# A minibinder against a helical face of a DUF2383 protein

A tyrosine stood out on this site, an aromatic ring with a polar tip on a helix otherwise rich in small and aliphatic side chains. The helix belonged to the target, a DUF2383 domain-containing protein from Pirellulaceae, and a 68-residue minibinder was modelled against it.

Target sequence: MSLETKTKLTAETLSIVQELVKINVDSRDTFLELADVTGNASVAIMFRELAGERNRNVAELESLMNFNREKPDESASVAATYHRILIGLRSALGAGTATMLNEAESAEQKIQDKYEEVLKREPGSAVSDILHRQYGAVRAAHERVRAIRDAHRRAS

Starting binder: SLSESELEELIFSLVEEFQELKARREEAARRGEDGDEEEEIRRALERIYERMERLVEELEEAEAARNQ

Structure prediction before any mutation:
């Protein structure tokens, strides 16, 4: 019988939830920037859809923190903020859709790695079902981005 | 070796230079395009990008090391 419930999370589990809030916020904001600078309409729509998925992850994770009387911290990591500015710089230098798909794939690998890391660190937490579902969606998004990037490379 | 705060200051300075170059490119476009000025601005933007990329990578490494 678990001593942990979704409204009585351990400090270790709350730390994990907070880490995931931050990386989902970073991922959401990255997809929004990519959507803004990408000239290919269908790719930009995909980026906005994926931003929406990350925003839903944020809302779910923040609910868990709020039920545990913890205030979520959505502040961007300093590095993530500057990576988004680098995306803008590459666009200003004439980078096209292929480059933006590469940026998206790299960002998806990063959040996928983070989910894998936290699930190894706390495999049996009271929120494991939620984290595995979010991880599955992140993996699916990464595969979708990679497939579209590869298809775009073949057409070029 | 640079601290995280020092890296952030350098990156911020480069962001300011980027914004200045964007404004300069817009101004040049309003006057009518000059191929030499556009190429000068493009090379300056490439230098800023290269410097920022390295500094951001260093910052990511420093953040990762701190969080271990």

Structures and outcomes were computed, not measured: each change in binding reflects how a model scored the variant's predicted interface.

The tyrosine was the target's Y82. Toward one end of its helix lay V78 and A79, and toward the other I85, L86, L89, A92 and L93. The binder covered this stretch with two helices. Every mutation below was made in the binder, and every residue numbered 77 or higher is the target's. Each variant was built on, and compared with, the best design so far, called the incumbent.

## The central hydrophobic strip

The first variant combined R42->W and M52->H, and its predicted binding was reduced. In the starting binder, R42 had only grazed the target's L93, while M52 lay against I85, L86 and L89. The model could not place the variant with confidence, so its contacts were unknown. A polar histidine may have suited that greasy strip poorly, but the bulky tryptophan could also have been responsible.

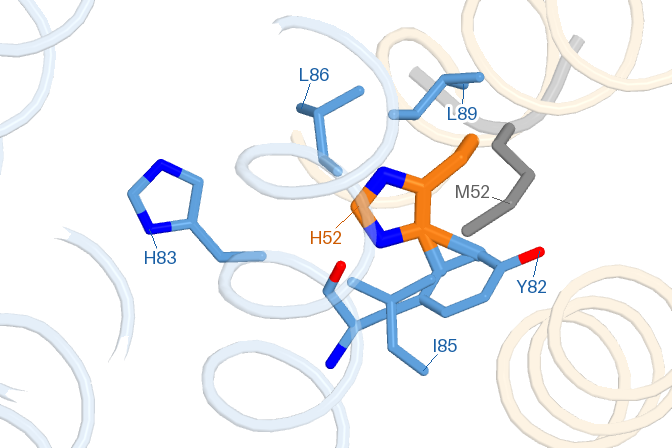
The binder's M52->H near target Y82, H83, I85, L86 and L89, with the old side chain gray, the new one orange and target residues blue, as in all the close-ups. These views use one predicted model apiece and draw its polar contacts as dashes; some don't hold up in repeat predictions, and the text doesn't count them.

With Y49->W and E63->L, predicted affinity was lower. The binder's Y49 had touched the target's L86, L89, R90 and L93 and hydrogen-bonded to R90, and E63 had bonded to the backbone of A79. Again no reliable pose emerged. Tryptophan might have crowded its neighbours, and leucine has no polar group for the backbone bond, but the two effects could not be separated.

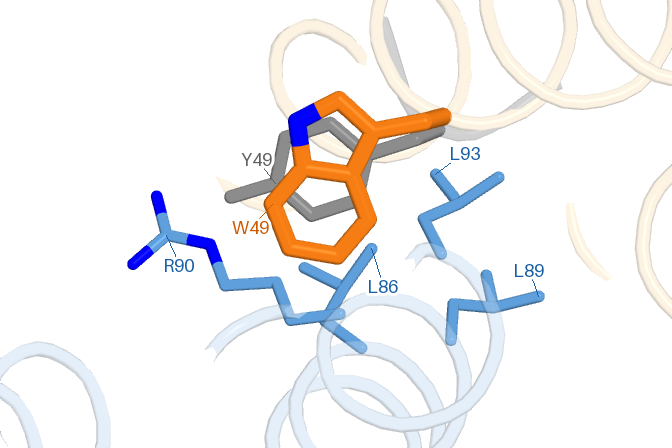
Y49->W beside target L86, L89, R90 and L93.

Pairing I11->T with V15->I on helix 1 left predicted binding unchanged. Threonine still met the target's Y82, while position 15 kept its contact with I85 and lost the one with Y82. The binder's E8 also left V78, and E60 lost its hydrogen bond to H83. Either these changes mattered little or they offset one another, and neither mutation was kept.

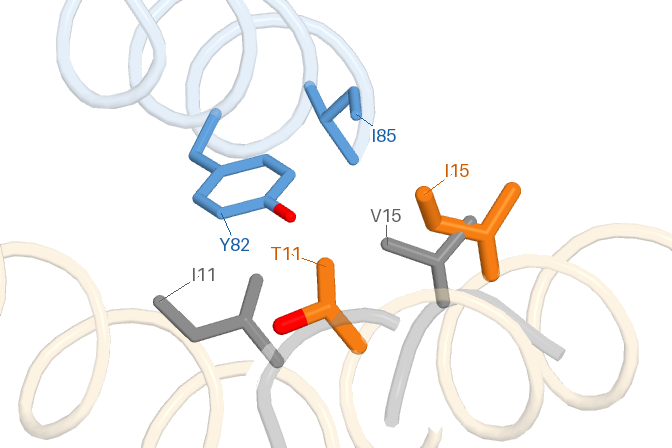
I11->T and V15->I with target Y82 and I85.

M52->I gave a much higher predicted affinity. Methionine had reached the target's I85, L86 and L89, whereas isoleucine touched only L86. On helix 1, however, F18 gained L93, K22 gained A92, and E8 moved from V78 to Y82. The shorter, stiffer side chain may have let both helices settle more favourably, which shows why a residue cannot be judged by its own contacts alone. This variant became the incumbent.

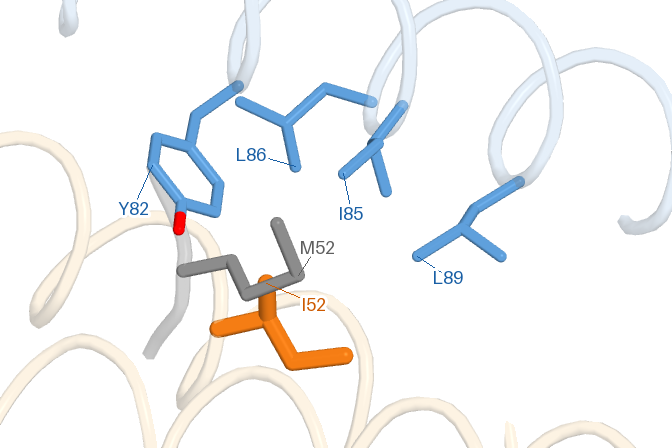
M52->I among target Y82, I85, L86 and L89.

## The flanks of the site

Predicted binding was about the same after E60->Q. Glutamine stayed against the target's A79 but lacked the glutamate's hydrogen bond to H83. That bond and the negative charge therefore seemed to contribute little here, and the incumbent kept E60.

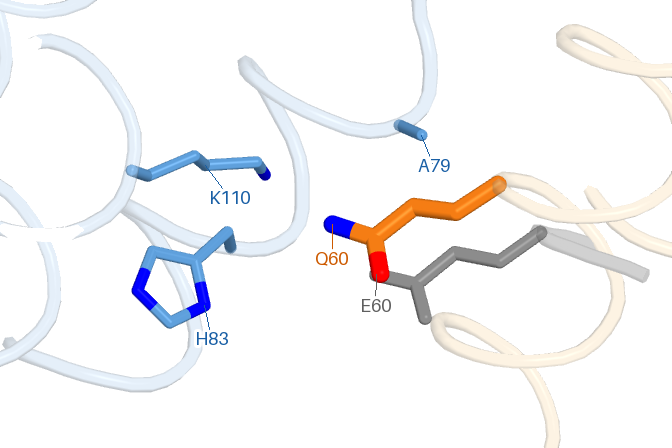
E60->Q near target A79, H83 and K110.

Q19->V was likewise level with the incumbent by the score. The glutamine had just brushed the target's L89, and valine made no lasting contact, although the binder's E63 picked up S77 at the far end. Position 19 appeared too peripheral for shortening to matter, and the mutation was dropped.

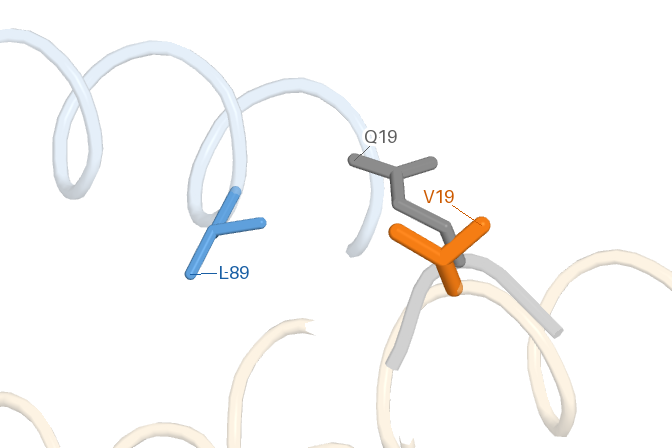
Q19->V next to target L89.

## Around A92 and L93

Mutating F18->W reduced predicted binding. Tryptophan met the same target residues as phenylalanine, L89, A92 and L93, but the binder's E46 lost touch with L93. The larger ring may have nudged helix 2 away from a patch that phenylalanine already filled well.

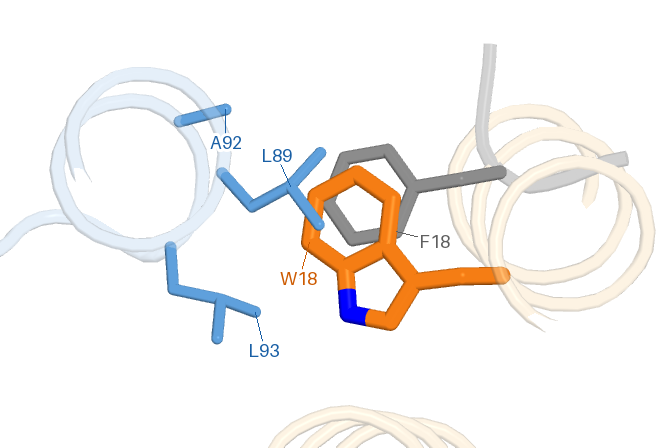
F18->W against target L89, A92 and L93.

The variant carrying R25->Y and Y49->N was far inferior by the score. The binder's R25 had made only marginal contact with the target's A92, while Y49 had spanned L86, L89, R90 and L93. The new complex had no trustworthy pose. Replacing a broad ring with a small polar amide over those leucines was a plausible cause, though the new tyrosine at 25 could have contributed.

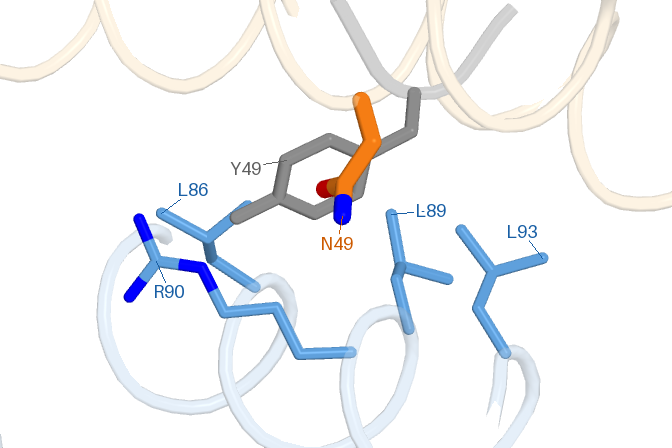
Y49->N with target L86, L89, R90 and L93.

V15->I together with R42->Q improved predicted binding. Isoleucine, like the valine before it, only skimmed the target's I85 and L89. Glutamine turned arginine's faint contact with L93 into a hydrogen bond to that residue's backbone, and the binder's E63 gained S77. An amide is well suited to exposed backbone near a helix end, but R42->Q was never tested alone, so the gain belonged to the pair. Both mutations were carried forward.

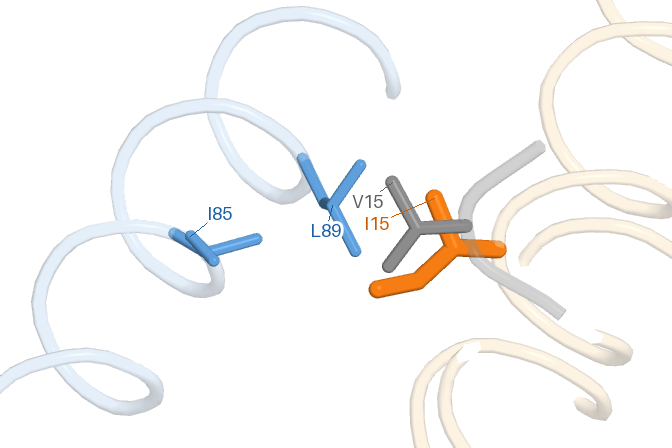
V15->I beside target I85 and L89.

Predicted affinity was much lower with L45->Y. Tyrosine pressed on the target's L93, which leucine had hardly reached, but the binder's F18 lost A92, and R25 and Q42 lost their backbone hydrogen bonds to A92 and L93. The ring probably acted as a wedge, gaining one contact while prising its neighbours off the target.

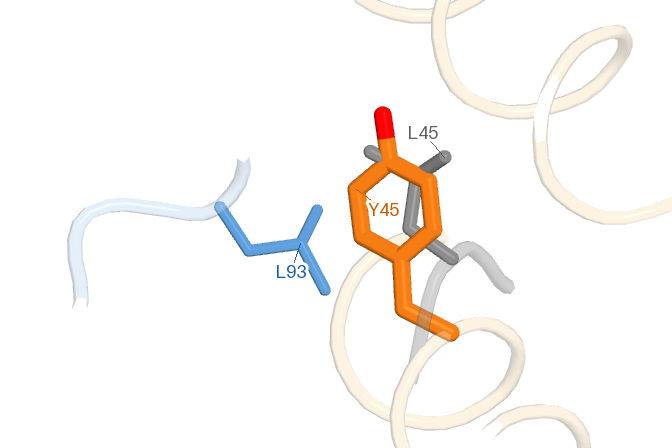
L45->Y beside target L93.

## Around Y82

F12->D was superior by the score. Phenylalanine had made no persistent contact with the target, whereas aspartate hydrogen-bonded to Y82, as a carboxylate readily does with a tyrosine hydroxyl. The backbone of the binder's E8 also bonded to Y82, I15 came against it, and E63 exchanged packing against S77 for packing against A79. The new polar partner may have helped seat the tyrosine against helix 1. This variant became the incumbent.

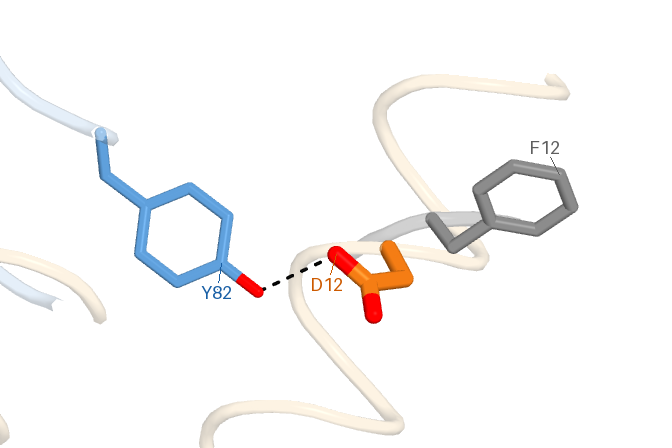
F12->D with target Y82.

After I15->A, predicted affinity was lower. Isoleucine had rested on the target's Y82, and alanine held no regular contact at all. The binder's E8 now leaned on Y82 but lost its backbone hydrogen bond to it. A methyl group was apparently too small to support the ring.

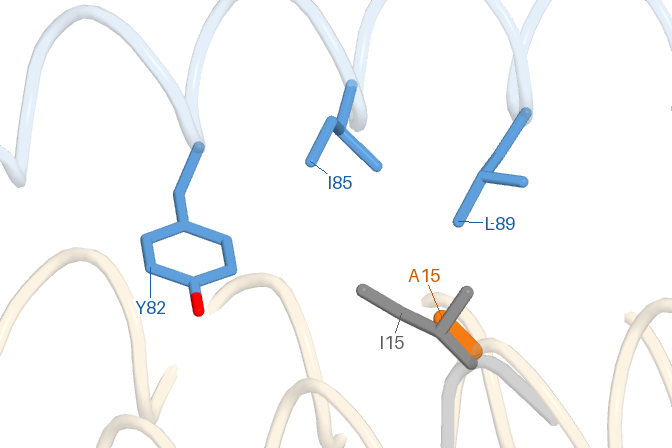
I15->A near target Y82, I85 and L89.

Combining I11->Q and E63->D greatly reduced predicted binding. Glutamine touched the target's T81 and Y82 and bonded to Y82 through its backbone. Aspartate, one carbon shorter than glutamate, lost the hydrogen bonds to S77 and to the backbone of V78 and A79, along with the packing against A79. Helix 1 also seemed to slide: L7 took over E8's contacts with V78 and Y82, D12 lost its bond to Y82, and F18 reached G88. Either mutation could have started this rearrangement.

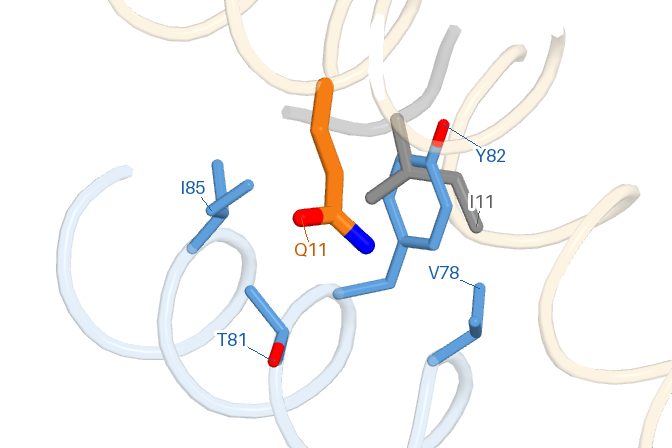
I11->Q with target V78, T81, Y82 and I85, the old binder laid onto the new pose.

## The patch from L89 to L93

K22->R made no appreciable difference to predicted binding. Both side chains lay against the target's A92. An alanine side chain offers nothing to a charged tip, so the similar aliphatic stems probably served equally well. The incumbent retained its lysine.

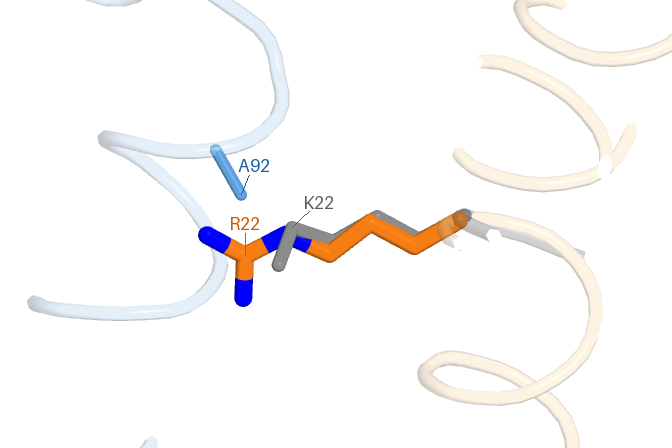
K22->R over target A92.

With Y49->L, predicted affinity stayed about where it was. Leucine kept the target's L89, R90 and L93 but not L86. Meanwhile the binder's L45 closed on L93, and E53 met R90 and formed a salt bridge with it. An aromatic ring was thus not essential at 49, perhaps because leucine preserved most of the hydrophobic cover and its neighbours compensated. Y49 remained in the incumbent.

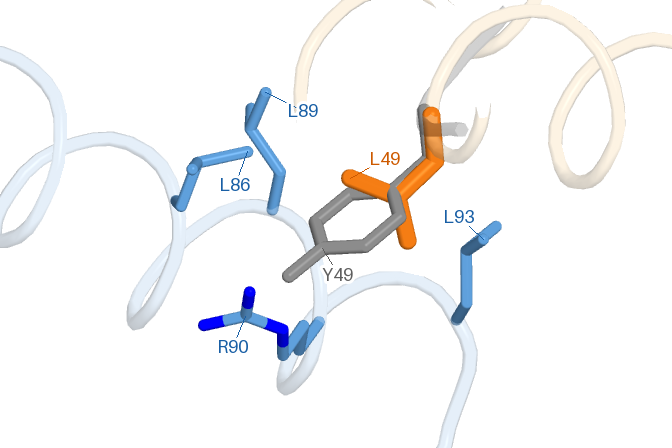
Y49->L against target L86, L89, R90 and L93.

F18->V was much inferior by the score. Where phenylalanine had covered the target's L89, A92 and L93, valine scarcely reached L89. The binder's E46 lost L93, and new contacts from D12 to Y82 and from L45 to L93 did not make up the difference. Valine is hydrophobic too, so the likely problem was lack of reach.

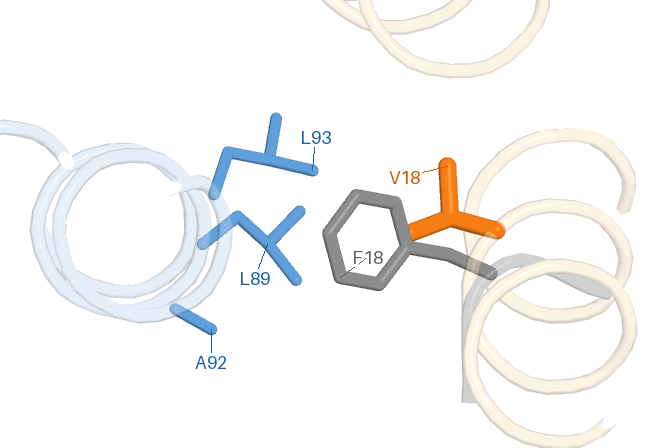
F18->V near target L89, A92 and L93.

When E8->F was paired with F18->E, predicted affinity was far lower. The new phenylalanine kept the target's V78, but its backbone no longer bonded to Y82. Glutamate at 18 touched only L89, K22 and R25 lost their hold on A92, and E46 left L93. Q42 and L45 did gain packing against L93, and E53 paired with R90. A charge on this nonpolar patch was a likely liability, consistent with the other substitutions at 18, though E8->F may have shared the blame.

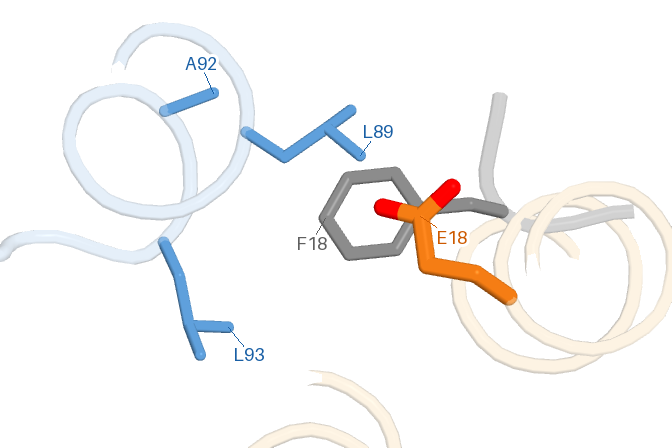
F18->E with target L89, A92 and L93.

F18->W plus L45->Y also sharply reduced predicted binding. Tryptophan touched the target's L89 and L93 but not A92, and tyrosine bore more firmly on L93 than leucine had. The binder's E8 gained packing against Y82, but K22 left A92, and the hydrogen bonds from R25 and Q42 to the target backbone disappeared. Each mutation had been unfavourable alone on an earlier incumbent, and together they probably overfilled this end of the interface.

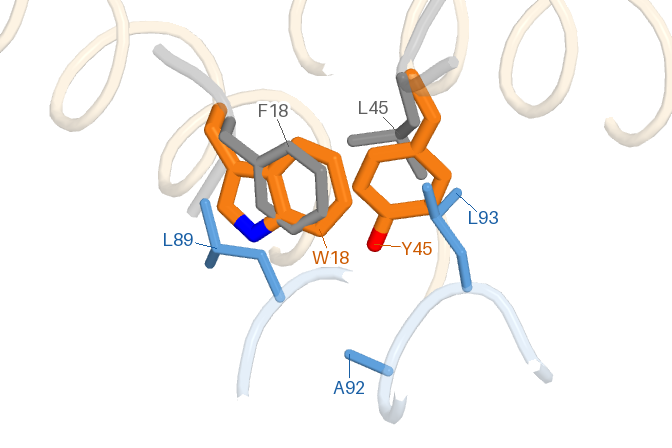
F18->W and L45->Y around target L89, A92 and L93.

Q19->F left predicted binding essentially unchanged. Phenylalanine made real contact with the target's L89, which glutamine had only brushed. As with valine at this position, the result suggested that this edge contributed little, and the mutation was not kept.

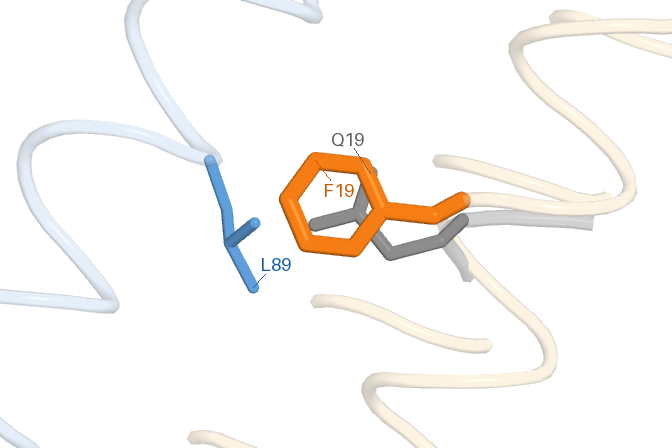
Q19->F against target L89.

## The resulting complex

The best design overall was the incumbent established by F12->D, which also carried M52->I, V15->I and R42->Q. It was far superior to the starting binder by the score, and its interface was predicted with confidence.

Final binder: SLSESELEELIDSLIEEFQELKARREEAARRGEDGDEEEEIQRALERIYERIERLVEELEEAEAARNQ

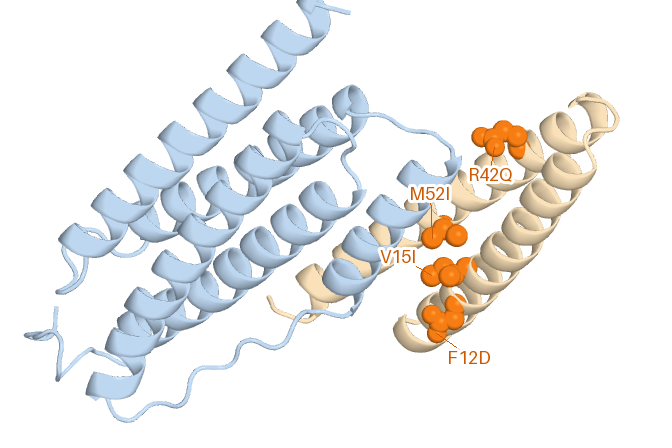
The whole final complex, with the target pale blue, the binder pale orange and the side chains that differ from the start as orange spheres.

## What this target wants from a binder

The predictions favoured closely fitted hydrophobic side chains along the target's leucines. At binder position 18, over L89, A92 and L93, phenylalanine did better than both the larger tryptophan and the smaller valine. At 52, facing L86, isoleucine was strongly preferred to methionine. Position 49 accepted tyrosine or leucine, while 45 favoured leucine over tyrosine.

Around the target's Y82, the predictions favoured a hydrogen-bond acceptor, aspartate at binder position 12, together with more bulk than alanine at 15. The binder's I11, V56 and L59 completed the nonpolar surround, although V56 and L59 were never varied.

Polar side chains held both ends of the modelled interface: the binder's E63 at target S77, V78 and A79, and its R25 and Q42 at the backbone of A92 and L93. These positions were changed only in pairs, so their individual worth remained uncertain. Positions 19, 22 and 60 tolerated the substitutions tried.

The predictions argued against extra bulk at 18 or 45 and against trimming 15 or 18. Less certainly, they argued against polar or charged residues at 18, 49 and 52, and against shortening E63. A new contact was no guarantee of better predicted binding, especially when it cost the neighbouring residues theirs.